# Shaping a nanobody against a glutamine amidotransferase-like protein

The target is a type 1 glutamine amidotransferase-like domain-containing protein from Actinomycetes, possibly a single domain of it.

Target sequence: MLYVAGGNTVVLLASLRRRGADVVLIEKVRAGLPYIGSSAGSIVTGPSLEPVSIMDDPSEAPELTDRNGLGLVDTVVIPHADGALPPYPPELITQIKQTYDSEYPLTFLDDDQALLVENGPPRLIASP

Starting nanobody: EVQLVESGGGLVQAGGSLRLSCVASGITIGHPPLAWYRQPPGNERDWVATIGSTRTLYADSVKGRFTVSRDNAKNTLYLQMNSLEPEDTATYYCWDHRNEIWGQGTLVTVSS

Predicted structure:
Amino acid sequence: MLYVAGGNTVVLLASLRRRGADVVLIEKVRAGLPYIGSSAGSIVTGPSLEPVSIMDDPSEAPELTDRNGLGLVDTVVIPHADGALPPYPPELITQIKQTYDSEYPLTFLDDDQALLVENGPPRLIASP
Amino acid sequence: EVQLVESGGGLVQAGGSLRLSCVASGITIGHPPLAWYRQPPGNERDWVATIGSTRTLYADSVKGRFTVSRDNAKNTLYLQMNSLEPEDTATYYCWDHRNEIWGQGTLVTVSS
């Protein structure tokens, strides 16, 4: 089982790609390695980082030339969905939904949740 | 040291306009997601608008009336507020997602 935590999502993705760790990670998870991601770690598994660019500073990883994620799941995770943290009130999350819902399937992740990926549709679980 | 300083608040009649400024020092504001929040008297701090790298988002209550913009030459974030309503009365804060810092706020009072 692999647990991947938070931080700046574009920095995490750039780090994975720089070392080729993304290829190994994708292979292992598709072969049955359970993967748990919280925050940035959940977002990188999807098709695109574009919807979370409202929350993360893309200039921290200027070497990324696109916003494609790892493609392990077919949904884009939007974090902070319960509106519990002051910078992420429910109305901001609602506006992200309204802006991107027609472009991507969205999965909303509360701050106490994580995404479990293990050879099938992803599941929301309590954060470890 | 990173600082955000808001200015431009004041008393304005309903239907009026006001432009708020947030001057940054210790950072360059050209790329990070920057935002405006407001705290009405006796209430929680609410989100107003965020300017990100590709999109600018607004709360429904201000859409069409408020416009956020940046001026990189002056290292300043702006909030243009038009068609002000008494419900817009609040202390307005700017927020920097990268450094997770707030400004000190500027008070806007909209009289009916």

The site combines the target's stretch from S53 to E60, the loop from P86 to P89, and a helical surface from E91 to Y100. Numbering is sequential along each chain and follows no antibody scheme. All structures and binding changes here are computed, and none has been checked by experiment. Each mutant is built on and compared with the incumbent, the best design so far.

## 1. Y58V

Problem: The binder's Y58, in CDR2, only grazes target Q95. What does valine do here?

Solution: Predicted affinity is far lower, and no reliable pose emerges. With so little target contact, the ring may matter for supporting the binder's own structure.

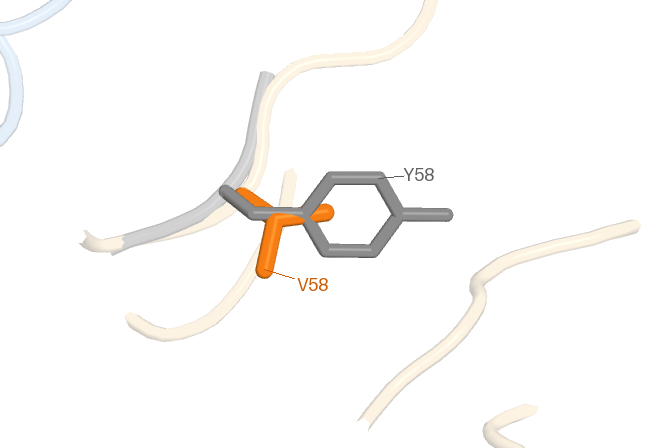
Y58V overlaid on the earlier pose, with no target residue near enough to draw; close-ups show old side chains gray, new ones orange and target residues blue. Dashes in these pictures mark polar contacts in a single prediction; the text follows the consensus of the predictions, so the two can differ.

## 2. G52F and Y58R

Problem: In CDR2, G52 brushes target I54, and Y58 brushes target Q95. How do phenylalanine and arginine fare in their places?

Solution: The pair is disfavored by the calculation, and its placement is uncertain. Crowding at 52 or loss of the ring at 58 could be responsible.

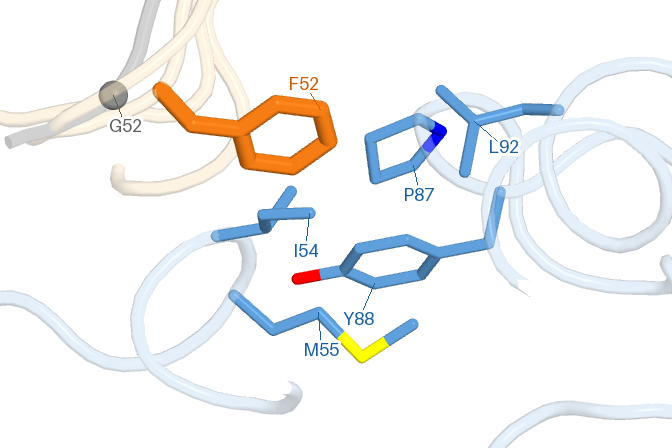
G52F with target I54, M55, P87, Y88 and L92.

## 3. T50R and G52Y

Problem: CDR2's T50 rests against target I54, which G52 just reaches. What follows from arginine at 50 and tyrosine at 52?

Solution: This mutant is predicted to impair binding greatly and has no dependable pose. Two bulky side chains may overfill the space beside target I54, though their effects cannot be separated.

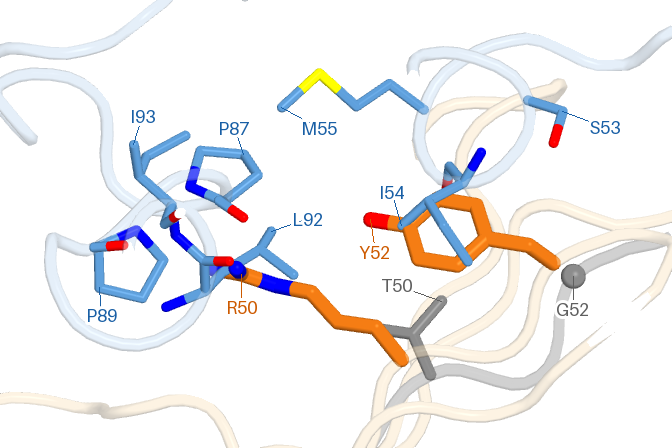
T50R and G52Y overlaid on the earlier pose, near target I54, M55, P87 and L92.

## 4. R98S

Problem: R98, in CDR3, forms a salt bridge with target D57 and lies against target E60. What happens with serine?

Solution: Predicted affinity is about the same, so the incumbent stays. Serine hydrogen-bonds to target D57, which may make up for the lost charge pair.

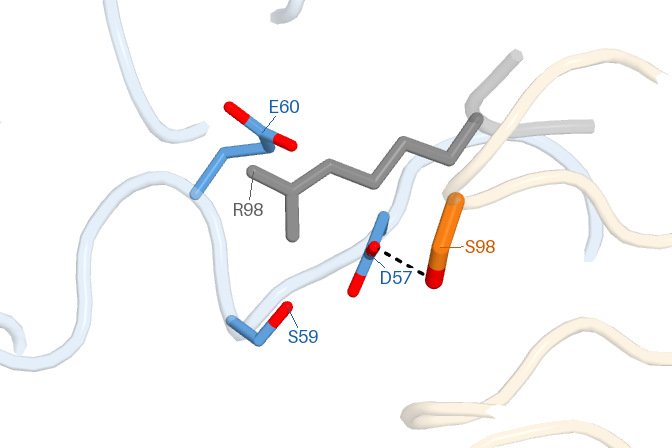
R98S with target D57, S59 and E60.

## 5. Y58F

Problem: The binder's Y58 makes only glancing contact with target Q95. What is the effect of removing its hydroxyl?

Solution: The mutation is predicted to improve binding, and Y58F is carried forward. Phenylalanine touches target Q95 just as lightly, so the contacts do not explain the gain. Together with the valine result, this suggests that the ring is the useful part.

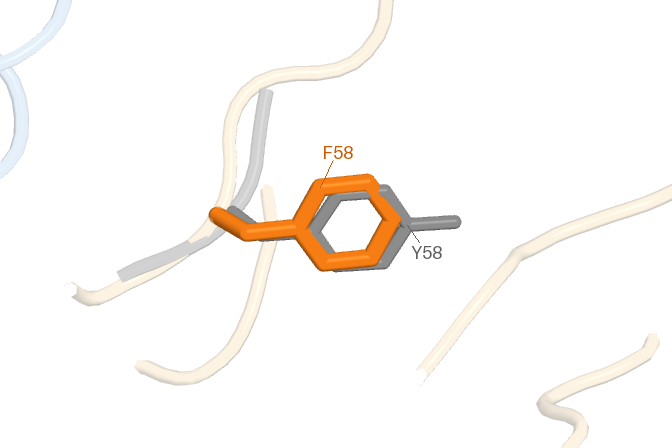
Y58F, with no target residue near enough to draw.

## 6. L57V

Problem: L57, in CDR2, nestles against target I54, L92, Q95, I96 and T99. How does valine compare?

Solution: It is far inferior by the score, with no trustworthy pose. Valine is hydrophobic too, but probably too short to fill this largely nonpolar patch.

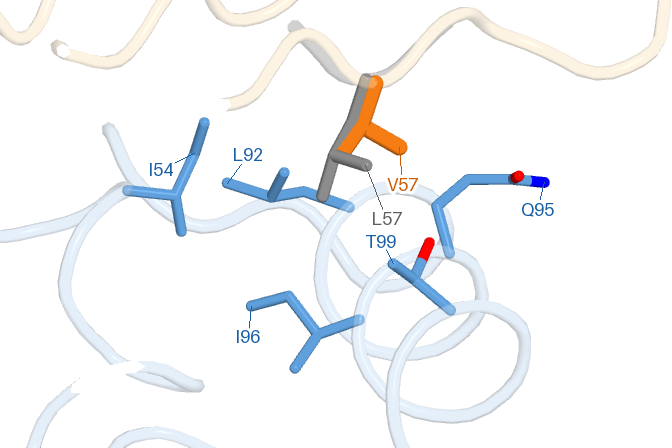
L57V overlaid on the earlier pose, with target I54, L92, Q95, I96 and T99.

## 7. T54R and F58H

Problem: CDR2's T54 hydrogen-bonds to target E50 and S53, while F58 skims target Q95. What do arginine at 54 and histidine at 58 bring?

Solution: The calculation strongly disfavors them and cannot place the binder with confidence. Arginine might be repelled by target R67, or histidine might be too polar a substitute for phenylalanine.

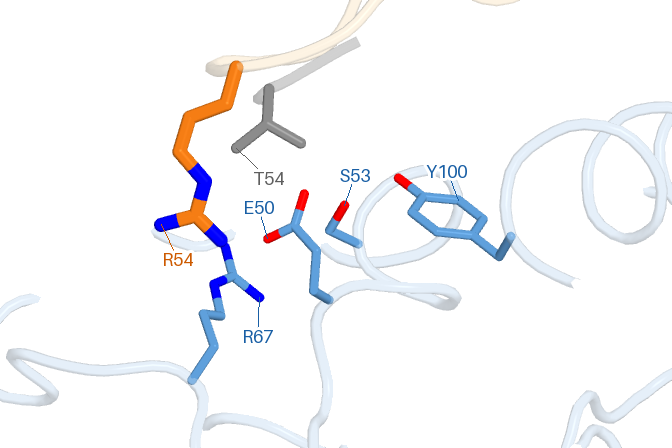
T54R overlaid on the earlier pose, with target E50, S53, R67 and Y100.

## 8. P32G and R98L

Problem: CDR1's P32 lightly touches target D56, D57 and P58. CDR3's R98 now forms salt bridges with target D57 and E60 and a hydrogen bond with target S59. How do glycine at 32 and leucine at 98 perform?

Solution: Predicted affinity is much lower, and the pose is unresolved. Glycine may loosen CDR1, while leucine offers the acidic surface no polar partner; either could contribute.

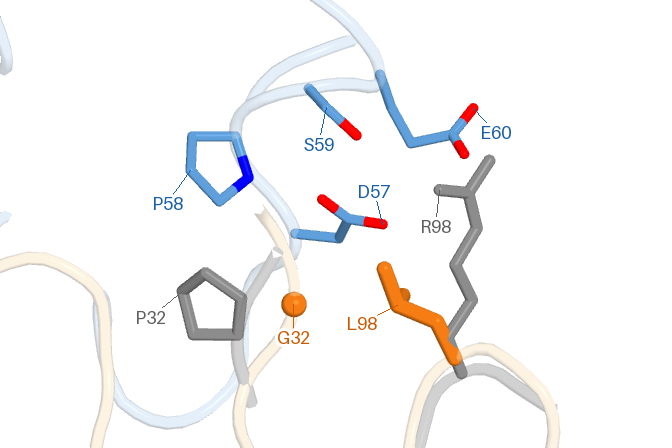
P32G and R98L overlaid on the earlier pose, with target D57, P58, S59 and E60.

## 9. T50Q

Problem: The binder's T50 sits against target I54. What changes with the longer glutamine?

Solution: The mutant is level by the score and is not kept. Q50 still meets target I54, hydrogen-bonds to its backbone and reaches target L92. However, hydrogen bonds from binder T54 to target E50 and from binder R55 to target Y100 disappear, perhaps cancelling the benefit.

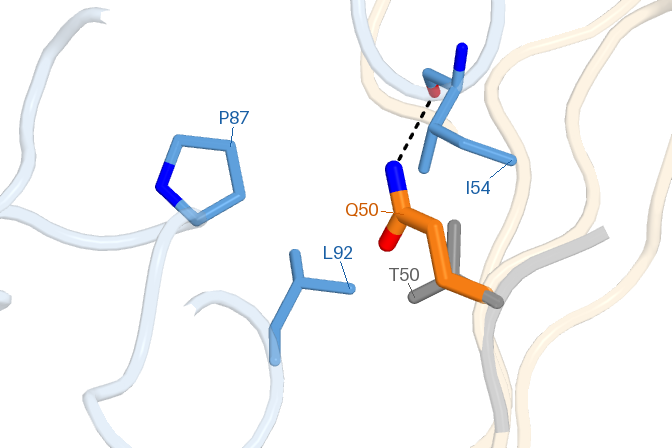
T50Q with target I54, P87 and L92.

## 10. G52Y

Problem: The binder's G52 has only marginal contact with target I54. What does tyrosine do on its own?

Solution: G52Y is predicted to impair binding severely, leaving no credible pose. It needs no help from T50R to do so. There may be no room for a side chain here, or CDR2 may need a backbone shape that glycine adopts easily.

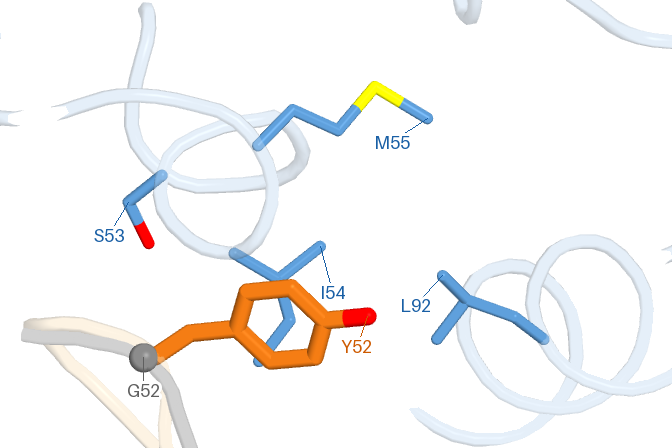
G52Y overlaid on the earlier pose, with target S53, I54, M55 and L92.

## 11. L57Y

Problem: The binder's L57 covers target I54, L92, Q95, I96 and T99. How does tyrosine fare there?

Solution: Predicted affinity is higher, and L57Y joins Y58F in the incumbent. Tyrosine keeps these contacts except T99, and its broad ring probably covers the patch better. CDR1 also engages: H31 hydrogen-bonds to target D57, P32 settles against that residue, and P33 meets target P87. Binder T54 loses its hydrogen bonds and binder W47 leaves target Q95, so the gain may involve a wider adjustment.

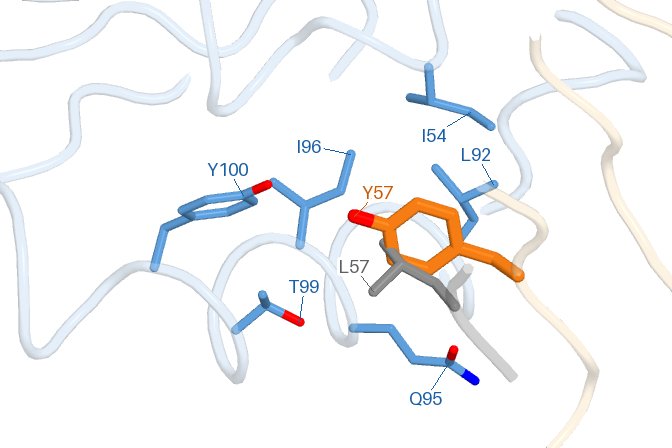
L57Y with target I54, L92, Q95, I96, T99 and Y100.

## 12. G52D

Problem: The binder's G52 lies at the edge of contact with target I54. What about aspartate, which is small and charged?

Solution: It is heavily disfavored by the calculation, and no convincing pose forms. Since aspartate and tyrosine both fare badly, the position probably needs glycine's minimal size or backbone freedom.

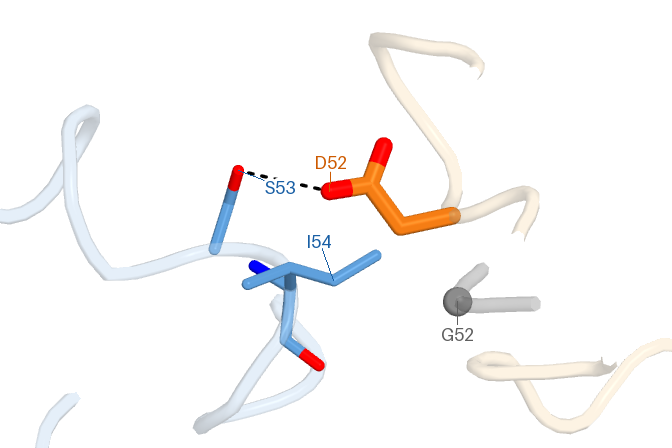
G52D with target S53 and I54.

## 13. P32G

Problem: CDR1's P32 now leans on target D57. What does glycine do here as a single mutation?

Solution: The mutant is inferior by the score. G32 scarcely reaches target D57, and neighboring P33 loses its contact with target P87. Proline's rigid ring likely holds the loop in position.

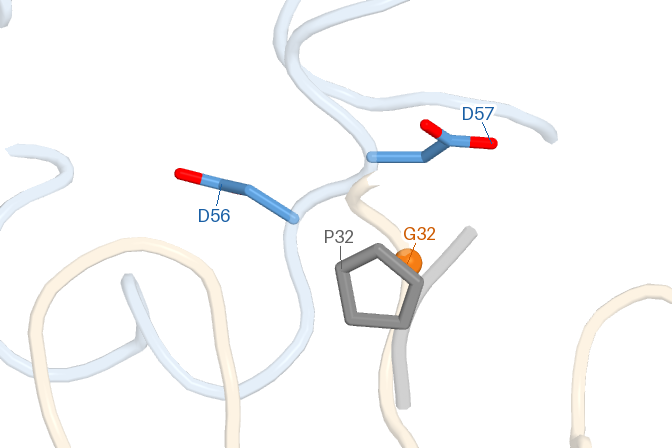
P32G with target D56 and D57.

## 14. P33D

Problem: P33, in CDR1, fits against target P87 and Y88. How does aspartate compare?

Solution: Predicted affinity is far lower. D33 hydrogen-bonds to target Y88, but the packing at this position is gone. Binder H31 also loses its bond to target D57, binder S53 leaves target P58, and binder W102 leaves target P86. A flexible, charged residue seems a poor substitute for proline against these rings.

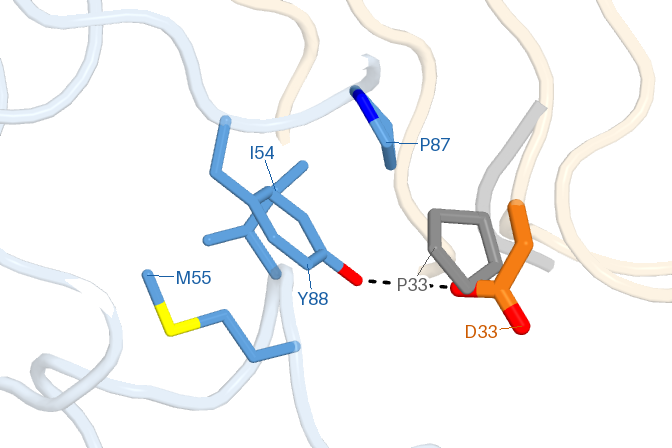
P33D with target I54, M55, P87 and Y88.

## 15. A35G

Problem: A35, at the end of CDR1, just touches target P87. What happens when its methyl group is removed?

Solution: The change is predicted to impair binding greatly. G35 has no lasting target contact, binder P33 comes away from target P87 and Y88, and binder T50 leaves target P87. Binder D60 does gain packing against target E91. The methyl may brace the surface that cradles the target loop.

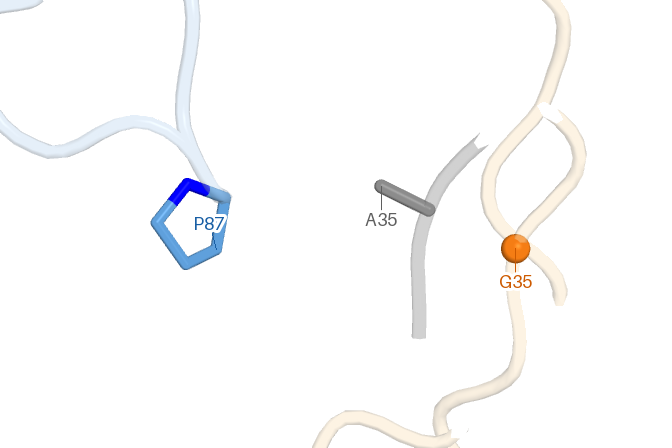
A35G with target P87.

## 16. T54D and N99H

Problem: CDR2's T54 now only brushes target S53, and CDR3's N99 makes no consistent target contact. What do aspartate at 54 and histidine at 99 do?

Solution: The pair is favored by the calculation, and both mutations enter the incumbent. D54 lightly touches target S53 and R67, while H99 still has no stable contact. Attraction between aspartate and target R67 is plausible, but no salt bridge appears and neither mutation can be credited alone.

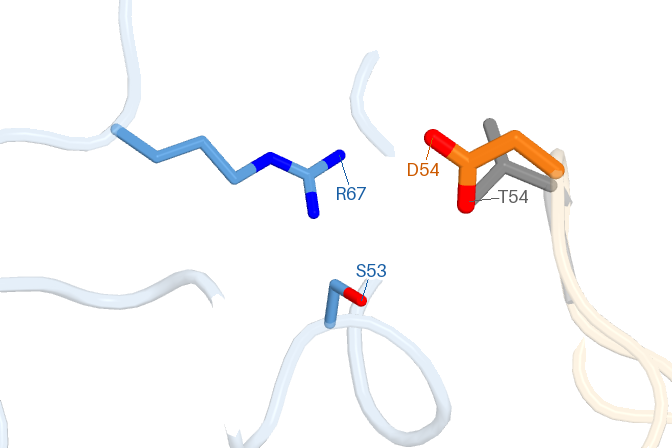
T54D with target S53 and R67.

## 17. G30S and H97N

Problem: CDR1's G30 has no regular target contact, while CDR3's H97 lies against target P87 and Y88. How do serine at 30 and asparagine at 97 fare?

Solution: Predicted affinity hardly moves, and the incumbent stands. S30 makes no persistent contact, and N97 keeps target P87 but gives up Y88. That contact may be dispensable, unless serine offsets its loss.

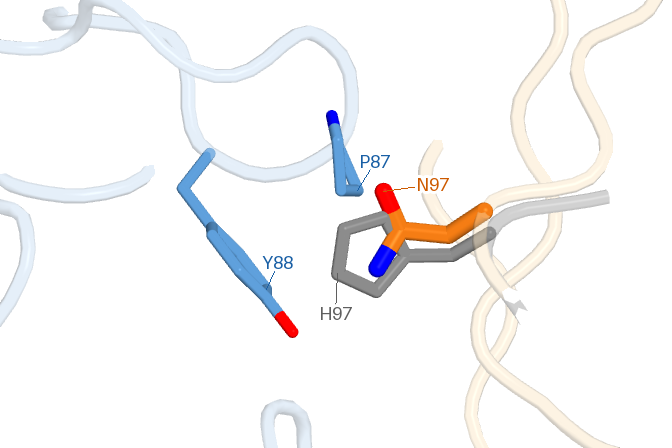
H97N with target P87 and Y88.

## 18. P32N

Problem: The binder's P32 rests on target D57. What does the polar asparagine do there?

Solution: This mutant is far inferior by the score. N32 only skims target D57, binder H31 loses its hydrogen bond to that residue, and binder W102 parts from target P86. As with glycine, the likely cost is the loss of proline's hold on the loop.

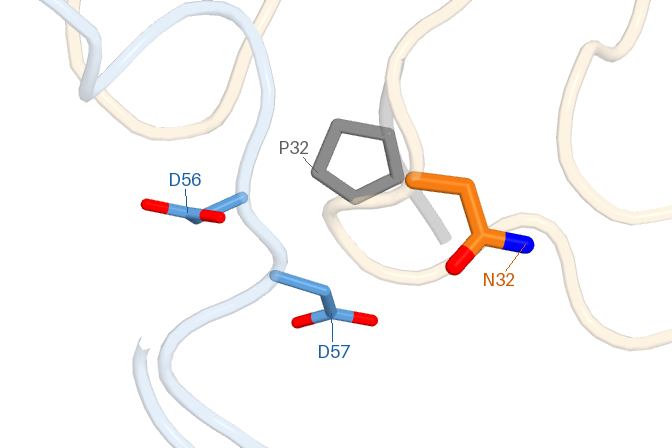
P32N with target D56 and D57.

## 19. P32L and R55K

Problem: CDR1's P32 sits against target D57, and CDR2's R55 grazes target I54, T99 and Y100. What follows from leucine at 32 and lysine at 55?

Solution: The calculation strongly disfavors the pair, so the incumbent remains. K55 gains a salt bridge with target E50 and hydrogen bonds to the E50 backbone, S53 and Y100. Yet L32 hardly meets target D57, binder P33 and W102 leave target Y88 and P86 respectively, and binder D60 loses its bond to target Q95. Earlier results make the missing proline the likelier cause, but R55K is never tested alone.

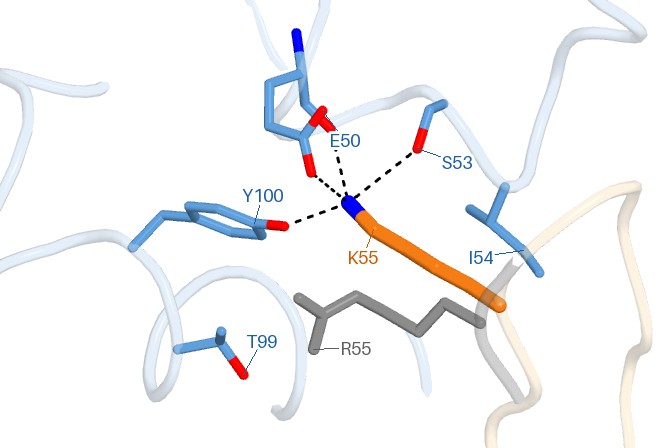
R55K with target E50, S53, I54, T99 and Y100.

## The resulting design

The best design overall carries T54D, L57Y, Y58F and N99H. Its predicted affinity is far higher than that of the starting nanobody, and its interface is modelled with confidence.

Final nanobody: EVQLVESGGGLVQAGGSLRLSCVASGITIGHPPLAWYRQPPGNERDWVATIGSDRTYFADSVKGRFTVSRDNAKNTLYLQMNSLEPEDTATYYCWDHRHEIWGQGTLVTVSS

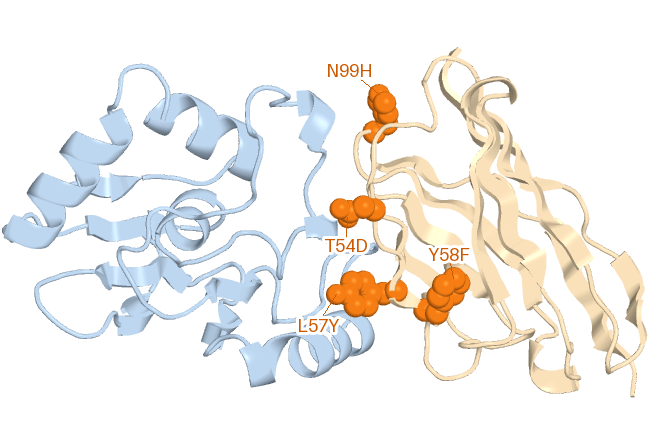
The whole final complex, with the target pale blue, the binder pale orange and side chains that differ from the start as orange spheres.

## What this target wants

The predictions favor a large side chain at binder position 57, against target I54, L92, Q95 and I96, with tyrosine ahead of leucine and leucine well ahead of valine. At 58 they favor phenylalanine, whose backbone hydrogen-bonds to target Q95 in the final model.

The target's P86 to P89 loop is held by binder P33, A35, Y37, W47, T50, W95, H97 and W102, largely through ring and nonpolar packing. The calculations favor keeping P33 and A35 there, along with P32 beside target D57 and glycine at 52.

Some polar positions appear more forgiving: glutamine at 50 and serine at 98 are roughly neutral, as is asparagine at 97 when paired with serine at 30. D54 and H99 are favored only as a tested pair.

The predictions argue against adding a side chain at 52, replacing either CDR1 proline, or shrinking positions 35, 57 or 58 to glycine or valine as tried here. New hydrogen bonds and salt bridges bring no predicted gain in the mutants that also lose packing around the target loop.